# Mutating a minibinder against a sigma-70 factor

The starting design is a helical minibinder of 63 residues, modelled against RNA polymerase factor sigma-70 from Paenibacillaceae.

The target sequence, which may be a single domain, is: MGKSEEWLARGMSEQDPAALEALMDLYASNIYGLVHRILQGAVSREDIEECVSDVFAAAWNRTSEYEPRRGTYKTWLLILAKYKALDYRRRLRPENRLGKMLAETELTAETDTEQIVLDREMQEEFLALIDRLEDKDRIIFYRRYYYYESVEEIAAAMGLTAKAVENRLYRARKKLKEQMKTVRKEGIS

The starting design is: MTPAQQILQALLRDAANEGDEEWQEILERFLGPGYESVRARARRIASRDPELRRALEEAERRR

The predicted pose of the binder on its target:
């Protein structure tokens, strides 16, 4: 078991798809049980499955943070799952759950299709602006706002202080704000 | 919800909490001219759809 976990951790750090498949085969049920326990009483099966999938995606991207001297890879994975589930629980507050329901409630396709296409173009330009951030700032931004990691988690993972992460986030938001002021102003005004 | 929508709404929540009205206006523009807050949209839909009103009330009771 421990020797197998070393193989898994090495394969995940090398981003070997076979290691991800093996990791999911071995631990998906354990992760599901933990996530279910944290989220119980408030969530659908689909919410739990989405959270479990995000745990493995986060492990795929963060295995370099695993330290064998501090515990087994399974323990590290379960800790990651705990924090992802707690983050999901916060996001599933009533206003967020309603937002998920509204996104799943579709209007007529013809009217919504035209509006969705226009909104999509603006949103793709937004993502392009994020992708133009300097590499470290871009990674911090996605980890904070897309993966819902705390400033402390990001700081630990990237070898920065929490203040440095906050300062980089602040600068990234300011840069995006300036760039977004100028995008499509002819079509918006 | 698309990745862009997730990020824009997270930024909008932070901007609202900080009272940054200029940032809020910019973010809403990128979400689209039909965008409204989740709560405002929920109230409008719930006033017209008793099934969704019951779902909202059930979600609030499960907190």
């Amino acid at each position: 078991m421990g020797k197998s976990e070393e193989w898994l951790a090495r394969g995940m750090s090398e981003q070997d798809p076979a290691a991800l498949e093996a990791l999911m085969d071995l631990y998906a049920s354990n992760i599901y049980g933990l996530v279910h326990r944290i989220l119980q009483g408030a969530v659908s099966r689909e919410d739990i499955e989405e959270c479990v999938s995000d745990v493995f995606a986060a492990a795929w991207n963060r295995t370099s943070e695993y330290e064998p001297r501090r515990g087994t890879y399974k323990t590290w994975l379960l800790i990651l799952a705990k924090y992802k589930a707690l983050d999901y629980r916060r996001r599933l507050r009533p206003e967020n759950r309603l937002g998920k329901m509204l996104a799943e409630t579709e209007l007529t396709a013809e009217t919504d299709t035209e509006q969705i296409v226009l909104d999509r173009e603006m949103q793709e330009e937004f993502l392009a602006l994020i992708d133009r951030l300097e590499d470290k700032d871009r990674i911090i931004f996605y980890r904070r706002y897309y993966y819902y990691e705390s400033v402390e988690e990001i700081a630990a993972a990237m070898g920065l202080t929490a203040k440095a992460v906050e300062n980089r986030l602040y600068r990234a938001r300011k840069k995006l704000k300036e760039q977004m002021k100028t995008v499509r102003k002819e079509g918006i005004s | 919800m698309t990745p862009a929508q997730q990020i824009l709404q997270a930024l909008l929540r932070d901007a609202a909490n900080e009272g940054d009205e200029e940032w809020q206006e910019i973010l809403e523009r990128f979400l689209g001219p039909g965008y409204e807050s989740v709560r405002a949209r929920a109230r409008r839909i719930a006033s017209r759809d008793p099934e969704l009103r019951r779902a909202l009330e059930e979600a609030e009771r499960r907190r």

The binder sits mainly on its first two helices. Its Ile7, Leu11, Trp23 and Phe30 cover a largely hydrophobic target surface including Phe126, Tyr145 and Met180, while its Asp20 and Glu22 form salt bridges with target Lys177. All structures and outcomes here are computed predictions, untested by experiment.

Each variant mutates the binder and is compared with the parent sequence, the best design up to that point.

## What do valine in place of Pro3 and alanine in place of Asn17 do?

The pair is predicted to be beneficial and becomes the parent sequence. In helix 1, valine keeps proline's contact with target Tyr146, and alanine reaches target Met1 where asparagine had no stable partner. Alanine favors helices, which may help, but either mutation could be responsible.

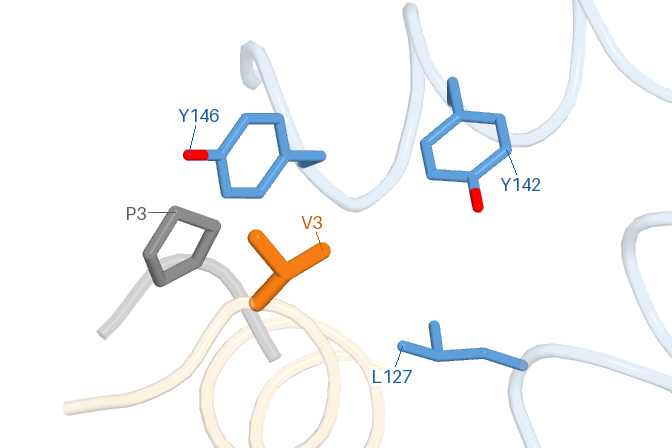
Valine in place of Pro3 near target Tyr142 and Tyr146, with the old binder overlaid on the new pose: old side chain gray, new orange, target residues blue. These views use one predicted model apiece and draw its polar contacts as dashes; the text follows the consensus of the predictions, so the two can differ.

## What about arginine in place of both Ala4 and Glu22?

This is a large predicted loss, with no reliable placement of the binder. Ala4 fitted against target Gln123 and Leu127, where arginine may be too bulky. Glu22 paired with target Lys177 and Lys181, which would probably repel arginine.

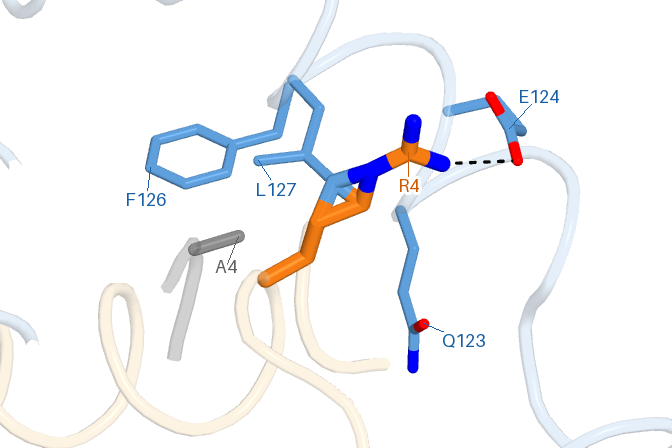
Arginine in place of Ala4, near target Gln123, Phe126 and Leu127.

## How do isoleucine in place of Gln6 and methionine in place of Leu56 fare?

They are predicted to be neutral, and the parent sequence stays. Isoleucine keeps target Tyr146 and adds His36 and Tyr148. In helix 4, Leu56 lies against target Leu20 and Met24 in the parent sequence, but methionine reaches only Met24. These changes may offset each other.

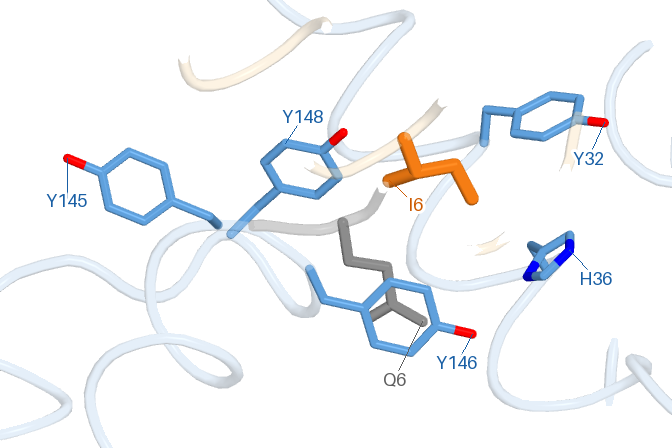
Isoleucine in place of Gln6, near target His36, Tyr146 and Tyr148.

## What happens with glutamate in place of Leu11?

Predicted affinity is much lower, and the binding arrangement becomes uncertain. Leu11 nestled among target Phe126, Phe141, Tyr145 and Arg173. Burying a charge among those rings probably costs more than the nearby arginine can repay.

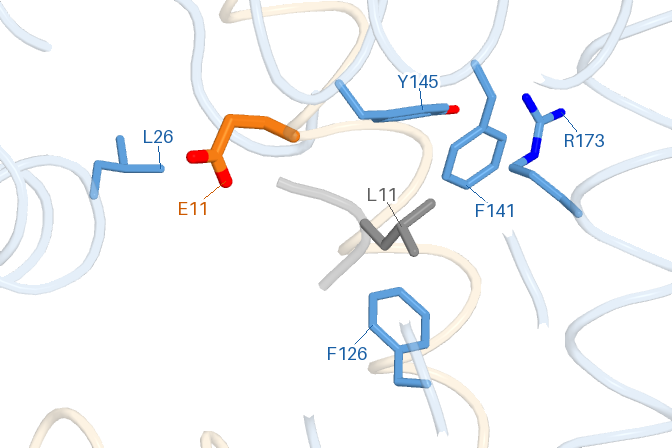
Glutamate in place of Leu11, overlaid on the parent pose near target Phe126, Phe141, Tyr145 and Arg173.

## What follows from isoleucine in place of Thr2, methionine in place of Phe30 and glutamate in place of Ala46?

The variant is predicted to be strongly deleterious, and the binder shifts. Isoleucine loses threonine's faint contact with target Gln123. Methionine keeps most of Phe30's partners but loses target Val183. In helix 3, glutamate gives up alanine's contacts with target Met24 and Phe56, plausibly because a charge suits that greasy spot poorly.

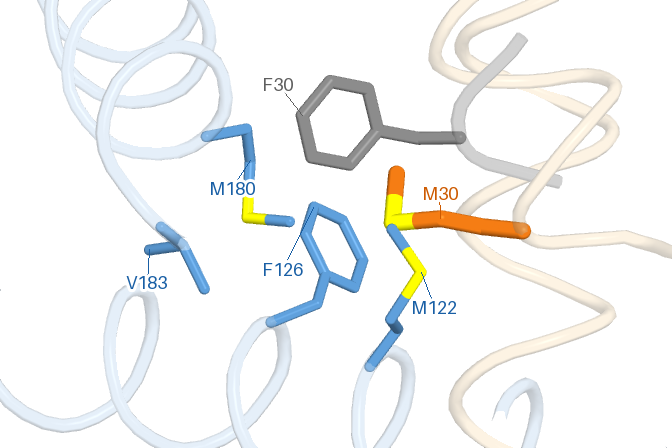
Methionine in place of Phe30, near target Met122, Phe126, Met180 and Val183.

## What about tyrosine in place of Phe30, with phenylalanine in place of both Leu31 and Glu60?

A large predicted loss results, with the binder sitting differently. Tyrosine keeps Phe30's partners and adds target Arg184. Phe31 meets target Ile116 where leucine grazed Asp119 and Gln123, and Phe60 loses glutamate's marginal contact with target Glu21. The added bulk may force the rearrangement.

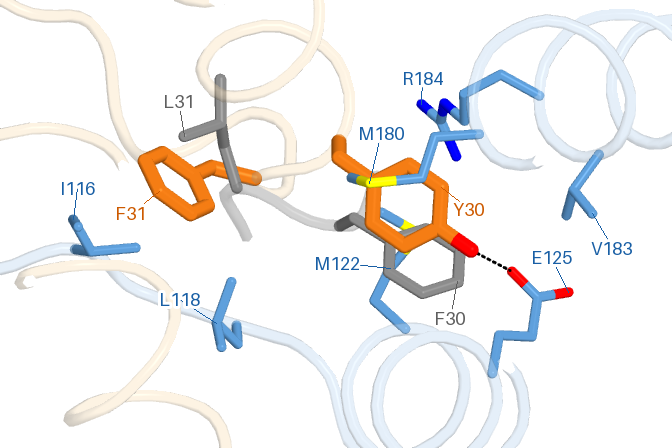
Tyrosine in place of Phe30 and phenylalanine in place of Leu31, near target Ile116, Met122 and Arg184.

## How do asparagine in place of Gln9 and isoleucine in place of Glu51 compare?

Predicted affinity is about unchanged, so neither is kept. Asparagine preserves the hydrogen bond to target Ser29. Isoleucine only brushes target Trp60, which glutamate both leaned on and hydrogen-bonded to, suggesting that this bond is dispensable.

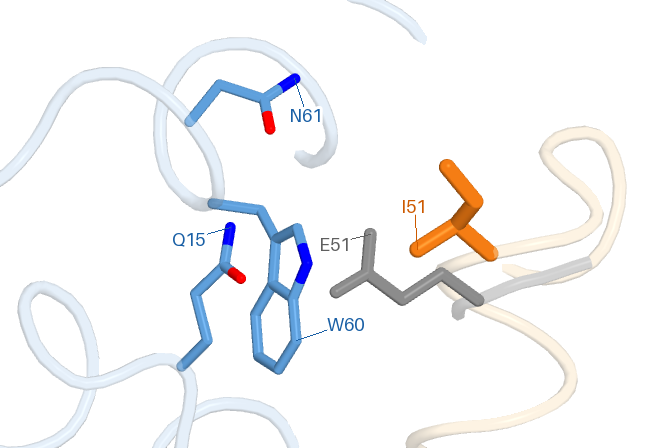
Isoleucine in place of Glu51, near target Gln15, Trp60 and Asn61.

## What does alanine in place of Arg13 do?

It brings a predicted gain and joins the parent sequence. Arginine lay against target Leu26, whereas alanine meets target His36. Elsewhere, binder Ala42 gains target Ala28 while other contacts lapse. A small side chain may let helix 1 settle more comfortably.

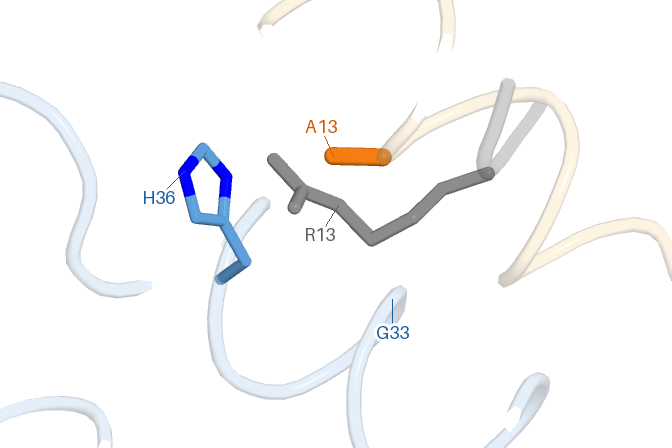
Alanine in place of Arg13 near target Gly33 and His36, with the old binder overlaid on the new pose.

## And valine in place of Leu31?

The mutation is predicted to be neutral and is left behind. Leucine only skimmed target Leu118, Asp119 and Gln123, and valine rests on Ile116 instead. This helix 2 position seems peripheral enough to accept a smaller residue.

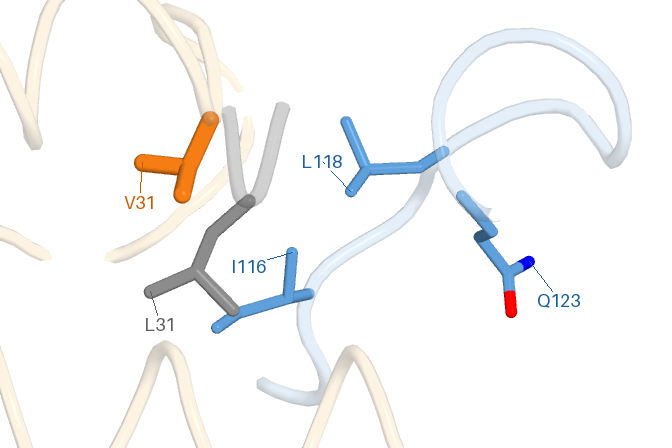
Valine in place of Leu31, near target Ile116, Leu118 and Gln123.

## What comes of methionine in place of Ile7, alanine in place of Leu11 and tyrosine in place of Phe30?

Predicted affinity is far lower, and no dependable pose emerges. All three original residues touched target Phe126, and Ile7 also reached Ile130, Phe141, Tyr142, Tyr145 and Tyr146. Alanine may leave a cavity, while flexible methionine and tyrosine's hydroxyl may disturb the fit. Their shares cannot be separated.

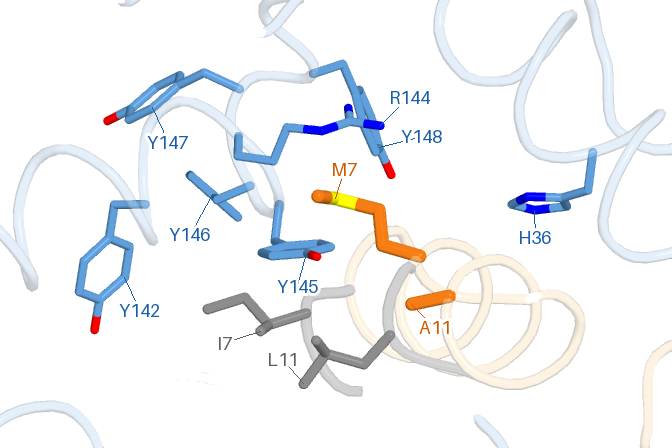
Methionine in place of Ile7 and alanine in place of Leu11, overlaid on the parent pose near target Tyr142, Tyr145 and Tyr146.

## How do methionine in place of Ile26 and valine in place of Arg62 fare?

Together they are predicted to be deleterious. Methionine keeps target Met180 and Lys181 and adds Lys177, but valine cannot form arginine's salt bridge with target Asp16. Binder Arg29 also loses its hydrogen bond to the target's Met180 backbone. These polar losses may outweigh the extra packing.

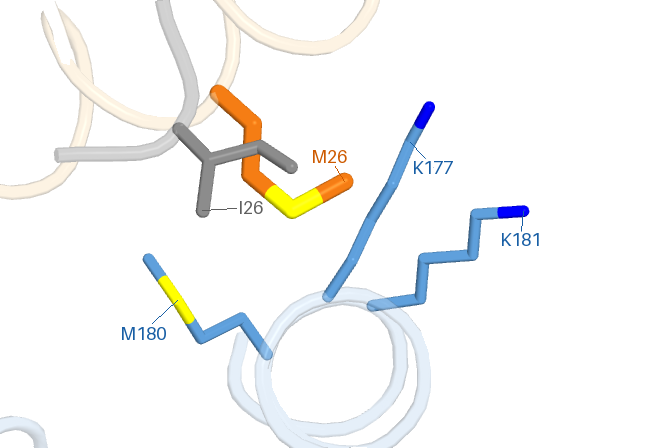
Methionine in place of Ile26, near target Lys177, Met180 and Lys181.

## What happens with phenylalanine in place of Leu52?

Predicted affinity is lower, and the pose moves. In helix 4, leucine fitted among target Leu20, Phe56, Ala57 and Trp60, while phenylalanine holds no lasting contact. The ring is probably too large for this pocket.

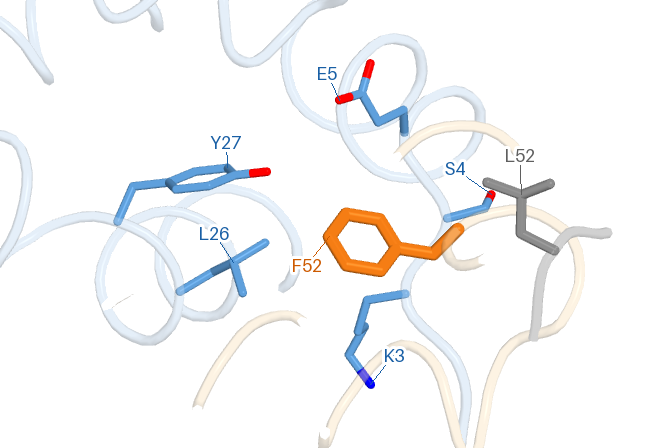
Phenylalanine in place of Leu52 near target Lys3, Leu26 and Tyr27, with the old binder overlaid on the new pose.

## What about tyrosine in place of both Leu8 and Asp14, with phenylalanine in place of Leu11?

This is a large predicted loss. Tyr8 adds target Leu118 and Phe11 adds target Leu176, but binder Phe30 loses target Phe126. Tyr14 hydrogen-bonds to target Arg173, giving up aspartate's salt bridge with Arg37 and hydrogen bond to Tyr145. Crowding and the lost charge are both plausible causes.

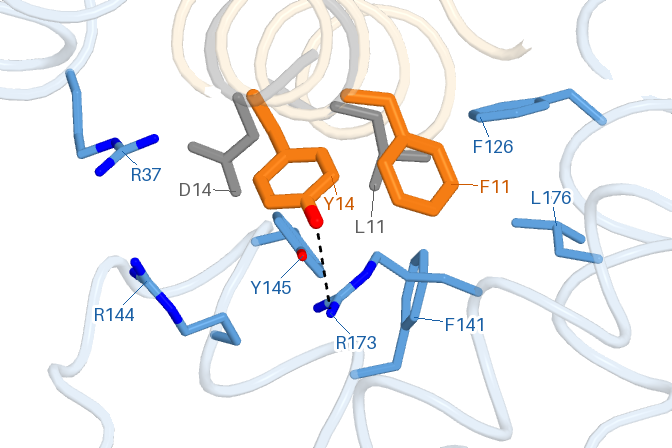
Phenylalanine in place of Leu11 and tyrosine in place of Asp14, near target Arg37, Phe126, Tyr145 and Arg173.

## What do serine in place of Thr2, phenylalanine in place of Trp23 and leucine in place of Ala46 do?

The combination is predicted to be deleterious. Serine keeps the hydrogen bond to target Gln123, and leucine keeps target Met24 and Phe56. Phenylalanine retains target Lys177 but loses Leu176 and Met180, making the smaller ring a likely, though unproven, cause.

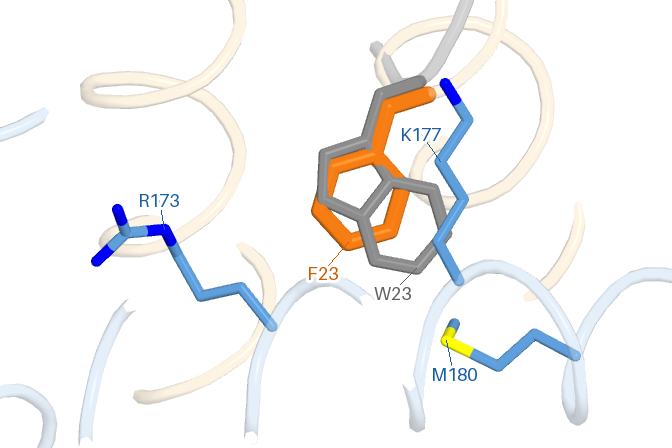
Phenylalanine in place of Trp23 near target Arg173, Lys177 and Met180, with the old binder overlaid on the new pose.

## What follows from arginine in place of Val3, glutamate in place of Gln24 and isoleucine in place of Asp49?

They give a large predicted gain and form the new parent sequence. Arginine extends valine's contact with target Tyr146 to Tyr142, while glutamate loses glutamine's slight touch on target Ser29. In the loop after helix 3, isoleucine rests on target Ser53 and Ala57, where aspartate only grazed Ala57. Better packing at positions 3 and 49 could explain this, but neither is tested alone.

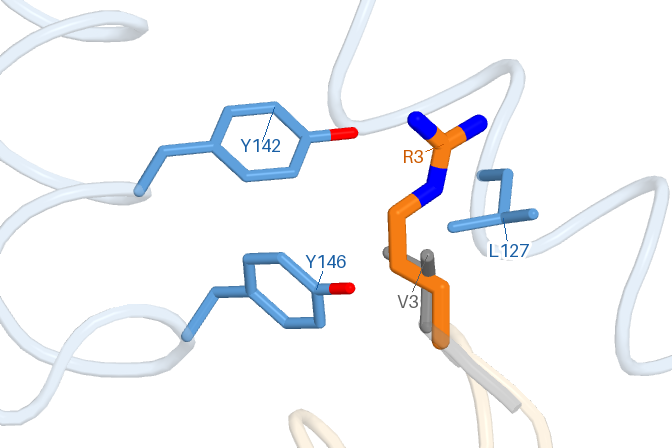
Arginine in place of Val3, near target Leu127, Tyr142 and Tyr146.

## How does tyrosine in place of both Arg29 and Arg44 fare?

It is predicted to be strongly deleterious. Tyr29 lies against target Met122 and Arg184, removing a close pairing of like charges but also the hydrogen bond to the target's Met180 backbone. Tyr44 forfeits the salt bridge with target Glu49. Either lost polar link may matter.

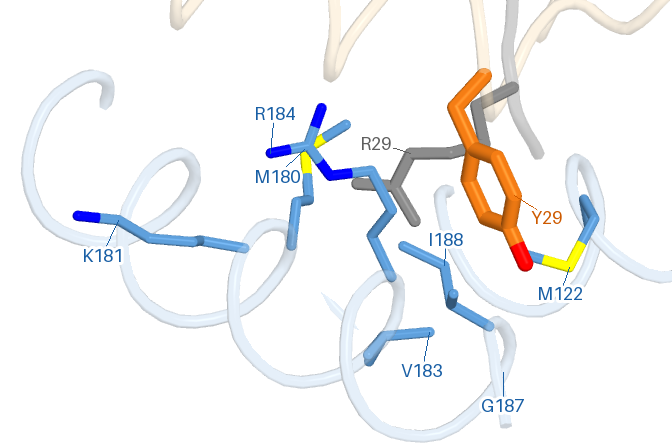
Tyrosine in place of Arg29, near target Met122, Met180 and Arg184.

## And tyrosine in place of Leu56?

The result is a predicted loss. Leucine touched target Leu20 and Glu21, but tyrosine keeps only Leu20. Nearby, binder Ile49 loses target Ala57 and binder Arg48 loses its salt bridge with target Glu49, so the ring may unsettle this end of the interface.

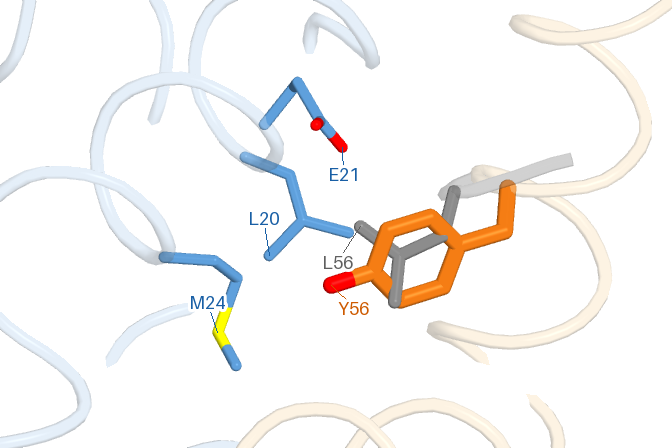
Tyrosine in place of Leu56, near target Leu20, Glu21 and Met24.

## The best design and what the target wants

The best design combines Arg3, Ala13, Ala17, Glu24 and Ile49. Its predicted affinity is much higher than at the start, and its confidently modelled interface involves all four helices.

Its sequence is: MTRAQQILQALLADAAAEGDEEWEEILERFLGPGYESVRARARRIASRIPELRRALEEAERRR

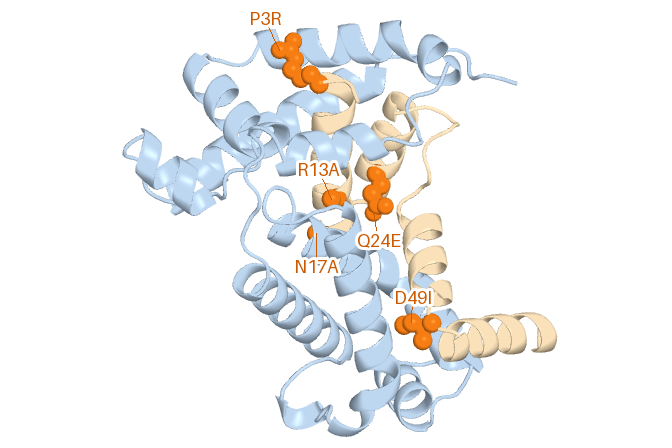
The whole final complex, with the target pale blue, the binder pale orange and side chains that differ from the start as orange spheres.

The predictions favor hydrophobic binder residues on two target surfaces. Ile7, Leu11, Trp23 and Phe30 cover the one around target Phe126, Tyr145 and Met180, while Ile45, Ala46, Ile49 and Leu52 cover the one around target Phe56, Ala57 and Trp60. Around these, they favor acidic binder residues at 14 and 22 facing target Arg37 and Lys177, and arginines at 29, 44 and 62 facing the target's Met180 backbone, Glu49 and Asp16. Binder Arg3 lies along target Tyr142 and Tyr146. Most of these preferences are inferred from contacts and combined mutations.

The single mutations give the clearest guidance: the predictions favor alanine over arginine at binder position 13, and disfavor glutamate at 11 and aromatic rings in place of the leucines at 52 and 56.